Tuning an antibody Fv against a STAS/SEC14 domain-containing protein

The antibody covers a patch of loops, strands and helices where acidic side chains lie beside exposed hydrophobic ones. This surface belongs to a STAS/SEC14 domain-containing protein from an Anaerolineales bacterium. All structures and outcomes here come from computation, and none has been measured in the laboratory.

Target sequence: MAHQFQMQDNGILYVKVSGDFTEAELEDYLTQLNAYLAPLSQDERLESFMDATELSNVSPNVRRAVNDFVKDPRFGKTAVYGTNRFVKVLIDFILRASGRTHMRYFTDKDAAWKWLENSN

Starting heavy and light chains: VH: QVQLVQSGAEVKKPGSSVKVSCKASGGSFSKRVVSWVRQAPGQGLEWMGRILPKFGTTNYAQKFQGRVTITADKSTSTAYMELSSLRSEDTAVYYCARNGVVTKGDTQNSWLAVWGQGTAVTVSS VL: DIQMTQSPSSLSASVGDRVTITCRASQSIDSKLSWYQQKPGKAPKLLIYAASSLQSGVPSRFSGSGSGTDFTLTITSLQPEDFATYYCQQSLNFISTFGQGTKVEIK

Here is the predicted structure of the unmutated complex.
């Protein structure tokens, strides 16, 4: 499976993405993600740690869907952890296109967790 | 600093249910796991289950699956544990505890950092 | 559920002694183990988390070690206030379990 979800005890959703992330995988991904959005109170946001260290490719249709999806106001801070230049370029593009400051790219895993945990 | 205050002692008959409350003060309630642990007289600690209030997600020890229900009310910062079909062996002190958590590298550690004062539940005919 | 086995079930020791308590998990729990002290009539108190990290305010005579399946709590100079029952707890996944406890009696 190209993705794994695990809710952490600090209320931050751990997401691992790996390999080729395709349109077929996106439907299951969004179904699982929506299950975490549904119970949120109006003032709560979903905070996530995305481990993208094993991500090799994202299909064009998935890239477009991600650009739309990151605009959902129910998302809070998202730390994207990666060591791959492809991931950095993708995240930089999303940040420029969306105008959102809730997503940050990290190469230091401990810094990513610290940033997420400092949100309260 | 976090404090947990539990509801008072209860005396129950076999076959009934008990619902113990655990009100948190200080710190963020919704983002931290609340766990429930019991201790029968002269016995050790027994982990019952947990809830993450933000998402309402619960996990129960297999022994209590089907008899325990753990809930949380985010608006009052209060967690609840309800144990049904009570038997005499359910006589115990019931504790709530709030988890501490730290993430370092690939490892997340969780522990019972803050404990409530305990609620004595006596099941007798 | 992961089973935790503590040994010994009880021990007697003198003030100043070095005391060790062991805890064994039925499968690897990495370093996801905590130690608690409980005195009669009181709620448990955290001593050690993450196998070896000392909780703030806990005396430095307490230490924890181990990883995987075998863990040790050590008291390097037993004091009269250390009379208590000690529990280990694993928190590898969402389901946690305690060891059965070790009662430490001061001679």
């Amino acid at each position: 499976m190209a993705h794994q979800f695990q809710m952490q005890d600090n209320g931050i959703l751990y997401v691992k993405v790996s390999g080729d992330f395709t349109e077929a995988e996106l439907e299951d991904y969004l179904t699982q993600l929506n299950a975490y959005l549904a119970p949120l109170s109006q003032d709560e946001r979903l905070e996530s740690f995305m481990d993208a260290t094993e991500l090799s490719n994202v299909s064009p249709n998935v890239r477009r869907a991600v650009n739309d999806f990151v605009k959902d106001p129910r998302f809070g801070k998202t730390a994207v952890y990666g060591t791959n230049r492809f991931v950095k370029v993708l995240i930089d593009f999303i940040l420029r296109a969306s105008g959102r400051t809730h997503m940050r790219y990290f190469t230091d895993k401990d810094a990513a967790w610290k940033w997420l945990e400092n949100s309260n | 600093q976090v404090q947990l205050v539990q509801s008072g002692a209860e005396v129950k008959k076999p076959g009934s249910s008990v619902k113990v409350s655990c009100k948190a003060s200080g710190g963020s309630f919704s983002k931290r796991v609340v766990s429930w642990v019991r201790q029968a007289p002269g016995q050790g600690l027994e982990w019952m289950g947990r809830i993450l209030p933000k998402f309402g997600t619960t996990n129960y020890a297999q022994k209590f699956q089907g008899r325990v229900t753990i809930t949380a009310d985010k608006s009052t910062s209060t967690a609840y544990m309800e144990l049904s079909s009570l038997r005499s062996e359910d006589t115990a002190v019931y504790y709530c505890a709030r988890n501490g958590v730290v993430t370092k590298g690939d490892t997340q550690n969780s522990w019972l950092a803050v404990w409530g004062q305990g609620t004595a539940v006596t099941v007798s005919s | 559920d992961i089973q935790m086995t503590q040994s010994p079930s009880s021990l007697s020791a003198s003030v100043g002694d070095r005391v060790t308590i062991t805890c064994r998990a039925s499968q690897s729990i990495d370093s996801k183990l905590s130690w608690y002290q409980q005195k009669p009539g009181k709620a448990p108190k955290l001593l050690i988390y993450a196998a070896s990290s000392l909780q703030s305010g806990v005396p430095s005579r307490f230490s924890g070690s181990g990883s995987g399946t075998d863990f040790t709590l050590t008291i390097t100079s037993l004091q009269p206030e250390d009379f208590a029952t000690y529990y280990c707890q694993q928190s590898l996944n969402f389901i946690s379990t305690f060891g059965q406890g070790t009662k430490v009696e001061i001679k």

Numbering is sequential along each chain. Residues marked heavy or light are the antibody's, and each round makes a substitution in the running best.

Round 1 tests light F94K in CDR-L3, where phenylalanine only grazes target Gln6 and Met7. The modelled interface improves, and the variant becomes the running best. The lysine hydrogen-bonds to the backbone of target Met7, while heavy Lys74 and Gln108 lose hydrogen bonds to target Ser41 and Gln8. Shedding a poorly used hydrophobic ring may help, though the contacts do not settle the cause.

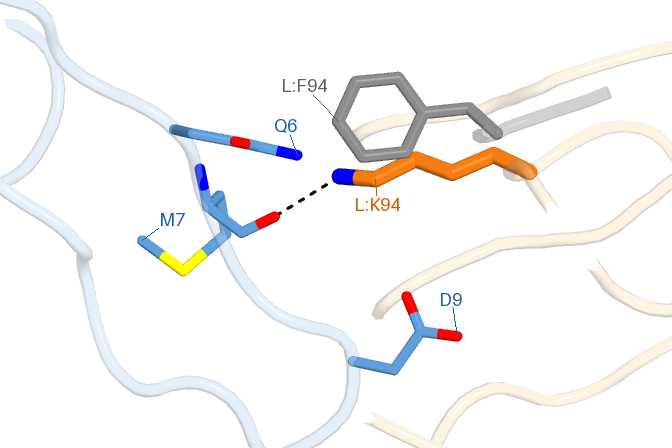
Light F94K is shown with target Gln6, Met7 and Asp9, with the old side chain gray, the new one orange and the target's residues blue. These views use one predicted model apiece and draw its polar contacts as dashes; a bond that most other predictions lack is treated as absent in the text.

Round 2 makes heavy S110T in CDR-H3, at a serine that in the current model just brushes target Asp9. Predicted binding is essentially unchanged, so serine stays. Threonine makes equally faint contact, suggesting that its extra methyl group is tolerated but adds little.

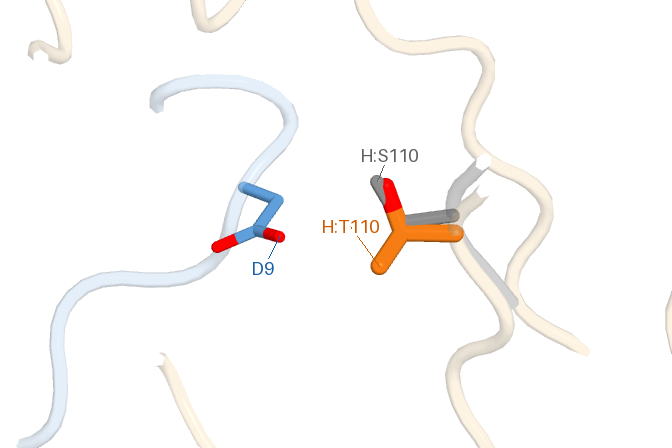
Heavy S110T is shown with target Asp9.

In round 3, light K94Y replaces the lysine bonded to the backbone of target Met7. The calculation has no clear preference, and lysine is retained. Tyrosine forms a hydrogen bond to the same backbone, so a positive charge seems unnecessary here and an aromatic ring can be accommodated.

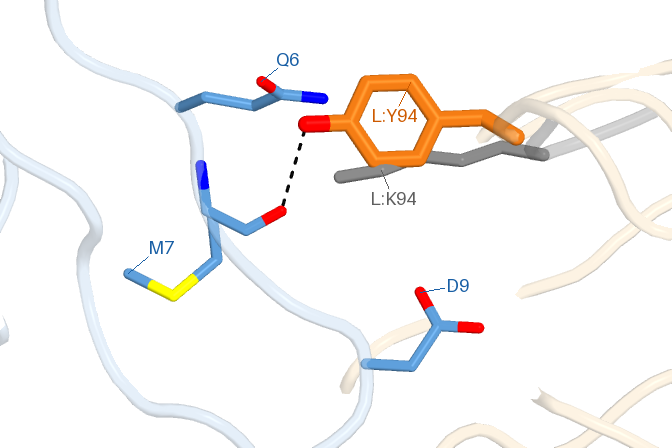
Light K94Y is shown with target Gln6, Met7 and Asp9.

Round 4 brings heavy R50G to CDR-H2, where arginine forms a salt bridge with target Asp9. The substitution is predicted to diminish binding and is dropped. Glycine makes no lasting contact, and the aspartate probably misses its positively charged partner.

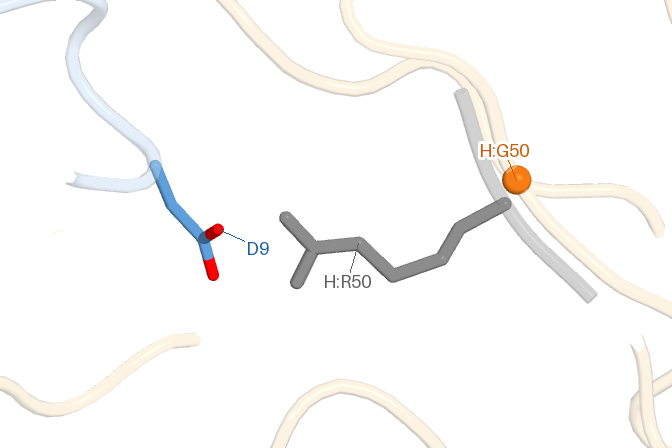
Heavy R50G is shown with target Asp9.

Round 5 tries heavy S30R in CDR-H1, whose serine hydrogen-bonds to target Glu44. This variant is a better predicted binder and takes over as the running best. Arginine forms salt bridges with target Asp43 and Glu44 and rests against the latter, as heavy Lys54 now does too. A long, positive side chain plausibly suits this acidic loop because it reaches neighboring carboxylates that serine cannot span.

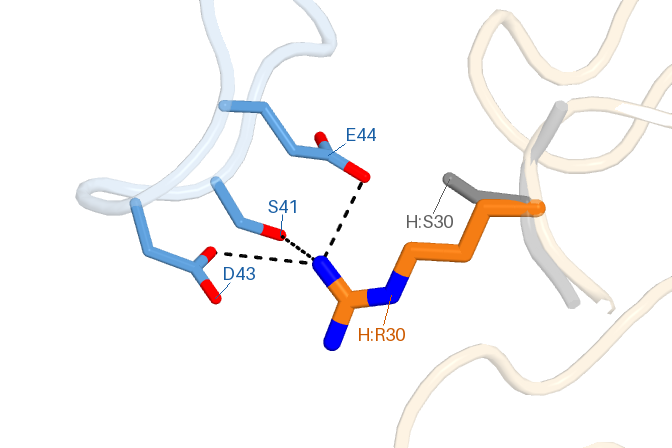
Heavy S30R is shown with target Ser41, Asp43 and Glu44.

Round 6 examines heavy K54Y in CDR-H2. The lysine lies against target Leu40 and Glu44 and hydrogen-bonds to the backbone of target Arg45. The modelled interface deteriorates, so lysine remains. Tyrosine contacts target Met7, Tyr36, Pro39 and Leu40 and bonds to the Tyr36 backbone, but the pose shifts. Heavy Arg30 and Lys31 lose salt bridges to target Asp43 and Glu47, and heavy Leu52 leaves target Met7. These losses appear to outweigh the new packing.

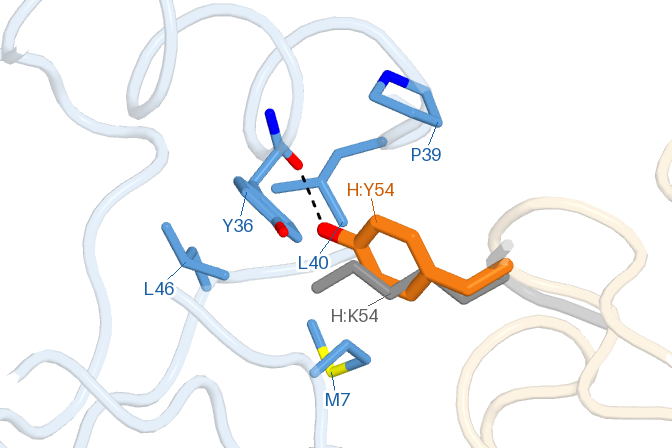
Heavy K54Y is shown with target Met7, Tyr36, Pro39, Leu40 and Leu46, with the old binder laid onto the new pose.

Round 7 introduces heavy N99Q in CDR-H3, where asparagine scarcely reaches target Asp9. The calculation disfavors it, and asparagine is kept. Glutamine gains a hydrogen bond to the aspartate, but heavy Gln108 stops packing there and the heavy Gly105 backbone loses its bond to target Trp113. The longer side chain may unsettle the rest of the loop.

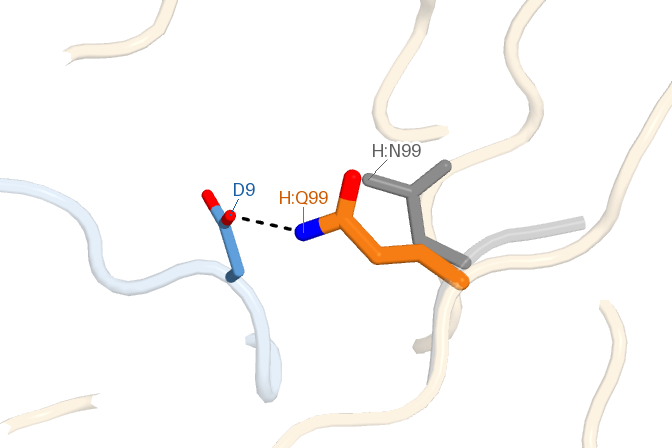
Heavy N99Q is shown with target Asp9.

In round 8, heavy L52T alters a CDR-H2 leucine that rests on target Met7. It is predicted to impair binding severely and is discarded. No reliable pose emerges, so there are no new contacts to read. A likely explanation is that the shorter, more polar threonine cannot supply the hydrophobic surface that methionine needs.

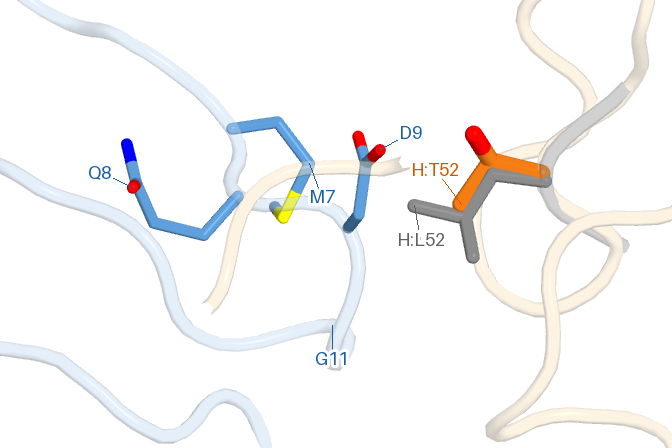
Heavy L52T is shown with target Met7, Gln8, Asp9 and Gly11, with the variant laid onto the earlier design's pose.

Round 9 tests heavy V33E in CDR-H1, where valine sits against target Asp9. The result is a far poorer predicted binder, and valine stays. The complex cannot be modelled with confidence. Presumably glutamate crowds a snug site and brings negative charge too close to the aspartate.

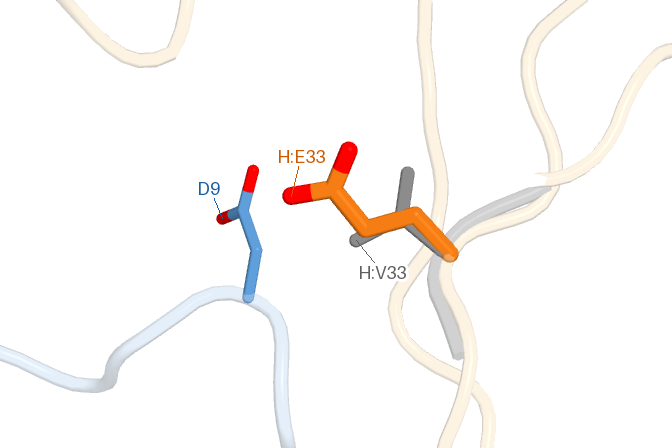
Heavy V33E is shown with target Asp9, with the variant laid onto the earlier design's pose.

Round 10 makes heavy S110N, at a serine that now hydrogen-bonds to target Asp9. The modelled interface deteriorates, leaving the running best as it is. Asparagine keeps that bond, but heavy Gly105 and Gln108 lose theirs to target Trp113 and Gln8. Since threonine is tolerated, the larger amide may fit this loop less well than a compact hydroxyl side chain.

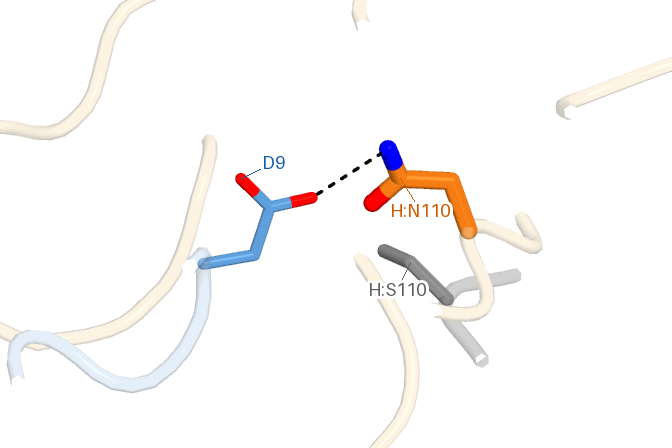
Heavy S110N is shown with target Asp9.

Round 11 shortens a CDR-H3 side chain with heavy Q108N. The glutamine touches target Gln8 and Asp9, hydrogen-bonding to the former and to the backbone of the latter. Predicted binding holds about level, and glutamine is retained. Asparagine only packs against target Gln8, which suggests that those hydrogen bonds contribute little overall.

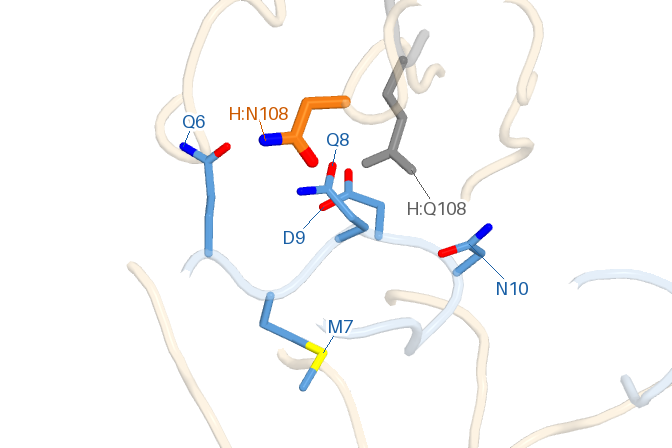
Heavy Q108N is shown with target Gln6, Met7, Gln8, Asp9 and Asn10.

Round 12 tries heavy V101I in CDR-H3, where valine contacts target Asp9 and Asn10. This is predicted to diminish binding and is set aside. Isoleucine touches the same residues, but heavy Gly105 loses its bond to target Trp113 and heavy Gln108 no longer packs on target Asp9. As in round 7, added bulk may nudge the loop out of place.

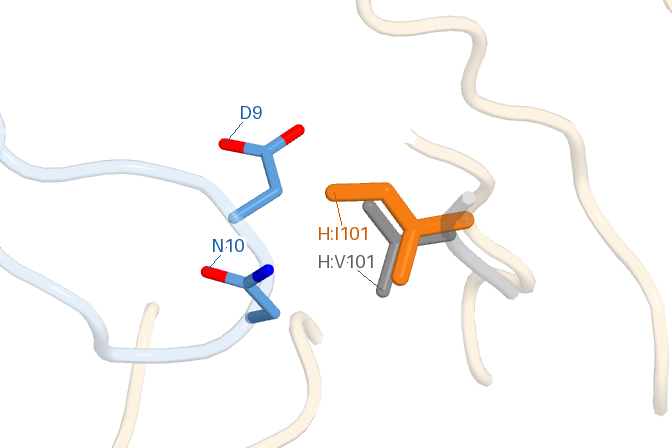
Heavy V101I is shown with target Asp9 and Asn10.

In round 13, heavy T103I changes a CDR-H3 threonine that leans on target Trp113. The substitution is predicted to boost binding and joins the running best. Isoleucine keeps the tryptophan contact and also reaches target Gln8, which heavy Gln108 releases. A larger nonpolar side chain probably makes a better partner for the indole ring.

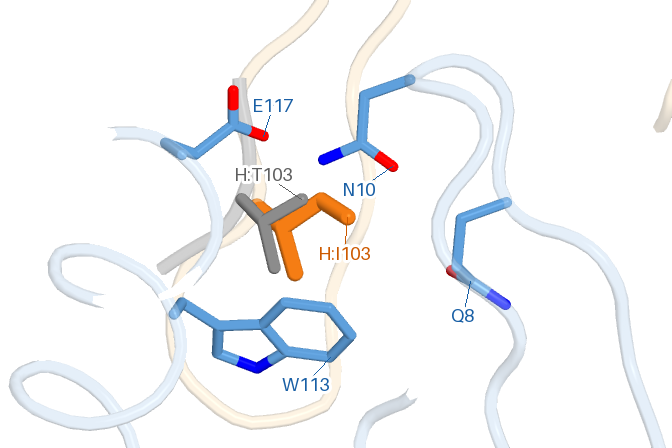
Heavy T103I is shown with target Gln8, Asn10, Trp113 and Glu117.

Round 14 applies light K94P to the lysine that hydrogen-bonds to the target Met7 backbone. The calculation is roughly indifferent, so lysine stays. Proline has no persistent target contact, which argues that the hydrogen bond is dispensable. Why lysine, tyrosine and proline all serve where phenylalanine does less well is not explained by the contacts.

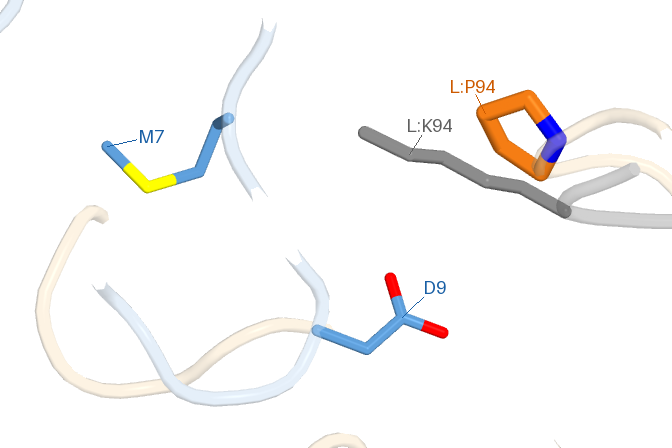
Light K94P is shown with target Met7 and Asp9.

Round 15 makes heavy V33A, trimming the valine that packs against target Asp9. The variant is disfavored by the calculation and is not kept. Alanine hardly reaches the aspartate, and a new contact between heavy Arg32 and target Asn10 evidently does not compensate. Together with the larger loss from glutamate, this points to a need for an uncharged side chain that fills the space.

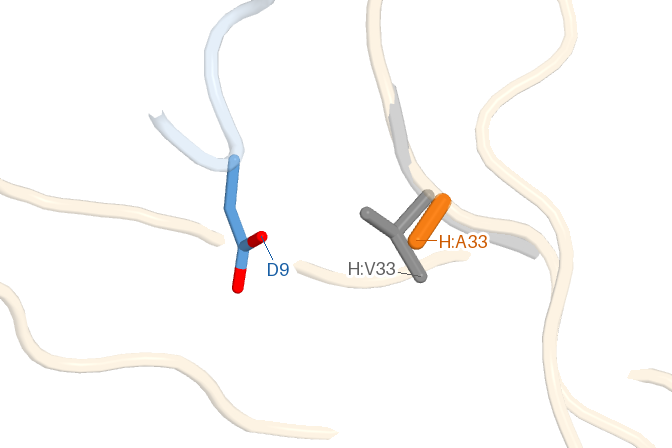
Heavy V33A is shown with target Asp9.

The best design overall carries light F94K + heavy S30R + heavy T103I. It is a far better predicted binder than the starting antibody, and its interface is modelled with confidence.

Final heavy and light chains: VH: QVQLVQSGAEVKKPGSSVKVSCKASGGSFRKRVVSWVRQAPGQGLEWMGRILPKFGTTNYAQKFQGRVTITADKSTSTAYMELSSLRSEDTAVYYCARNGVVIKGDTQNSWLAVWGQGTAVTVSS VL: DIQMTQSPSSLSASVGDRVTITCRASQSIDSKLSWYQQKPGKAPKLLIYAASSLQSGVPSRFSGSGSGTDFTLTITSLQPEDFATYYCQQSLNKISTFGQGTKVEIK

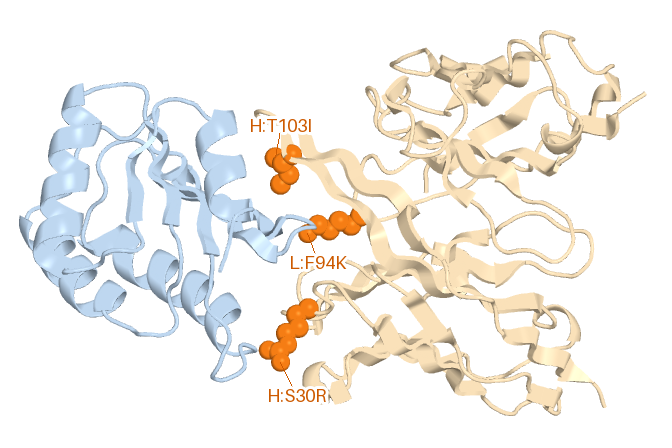
The whole final complex is shown with the target pale blue, the binder pale orange and the side chains that differ from the start as orange spheres.

For this target, the predictions favor positive charge facing the acidic residues: heavy Arg50 at target Asp9, heavy Arg30 at target Asp43 and Glu44, and heavy Lys54 alongside. Heavy Lys31, Lys74 and Asp106 add salt bridges to target Glu47, Glu44 and Lys109, though none of them is varied.

The predictions also favor well-fitted hydrophobic side chains: heavy Leu52 on target Met7, heavy Ile103 on target Trp113, and heavy Val33 and Val101 around target Asp9. Heavy Phe55, also untested, spans the patch formed by target Met7, Tyr36, Pro39, Leu40 and Leu46. Heavy position 110 suits a small hydroxyl side chain, while heavy 108 and light 94 allow some latitude.

The calculations argue against negative charge beside target Asp9, smaller side chains at heavy 33, 50 and 52, tyrosine at heavy 54, and extra length at heavy 99, 101 and 110. A new contact is favored most when the interactions around it stay largely intact.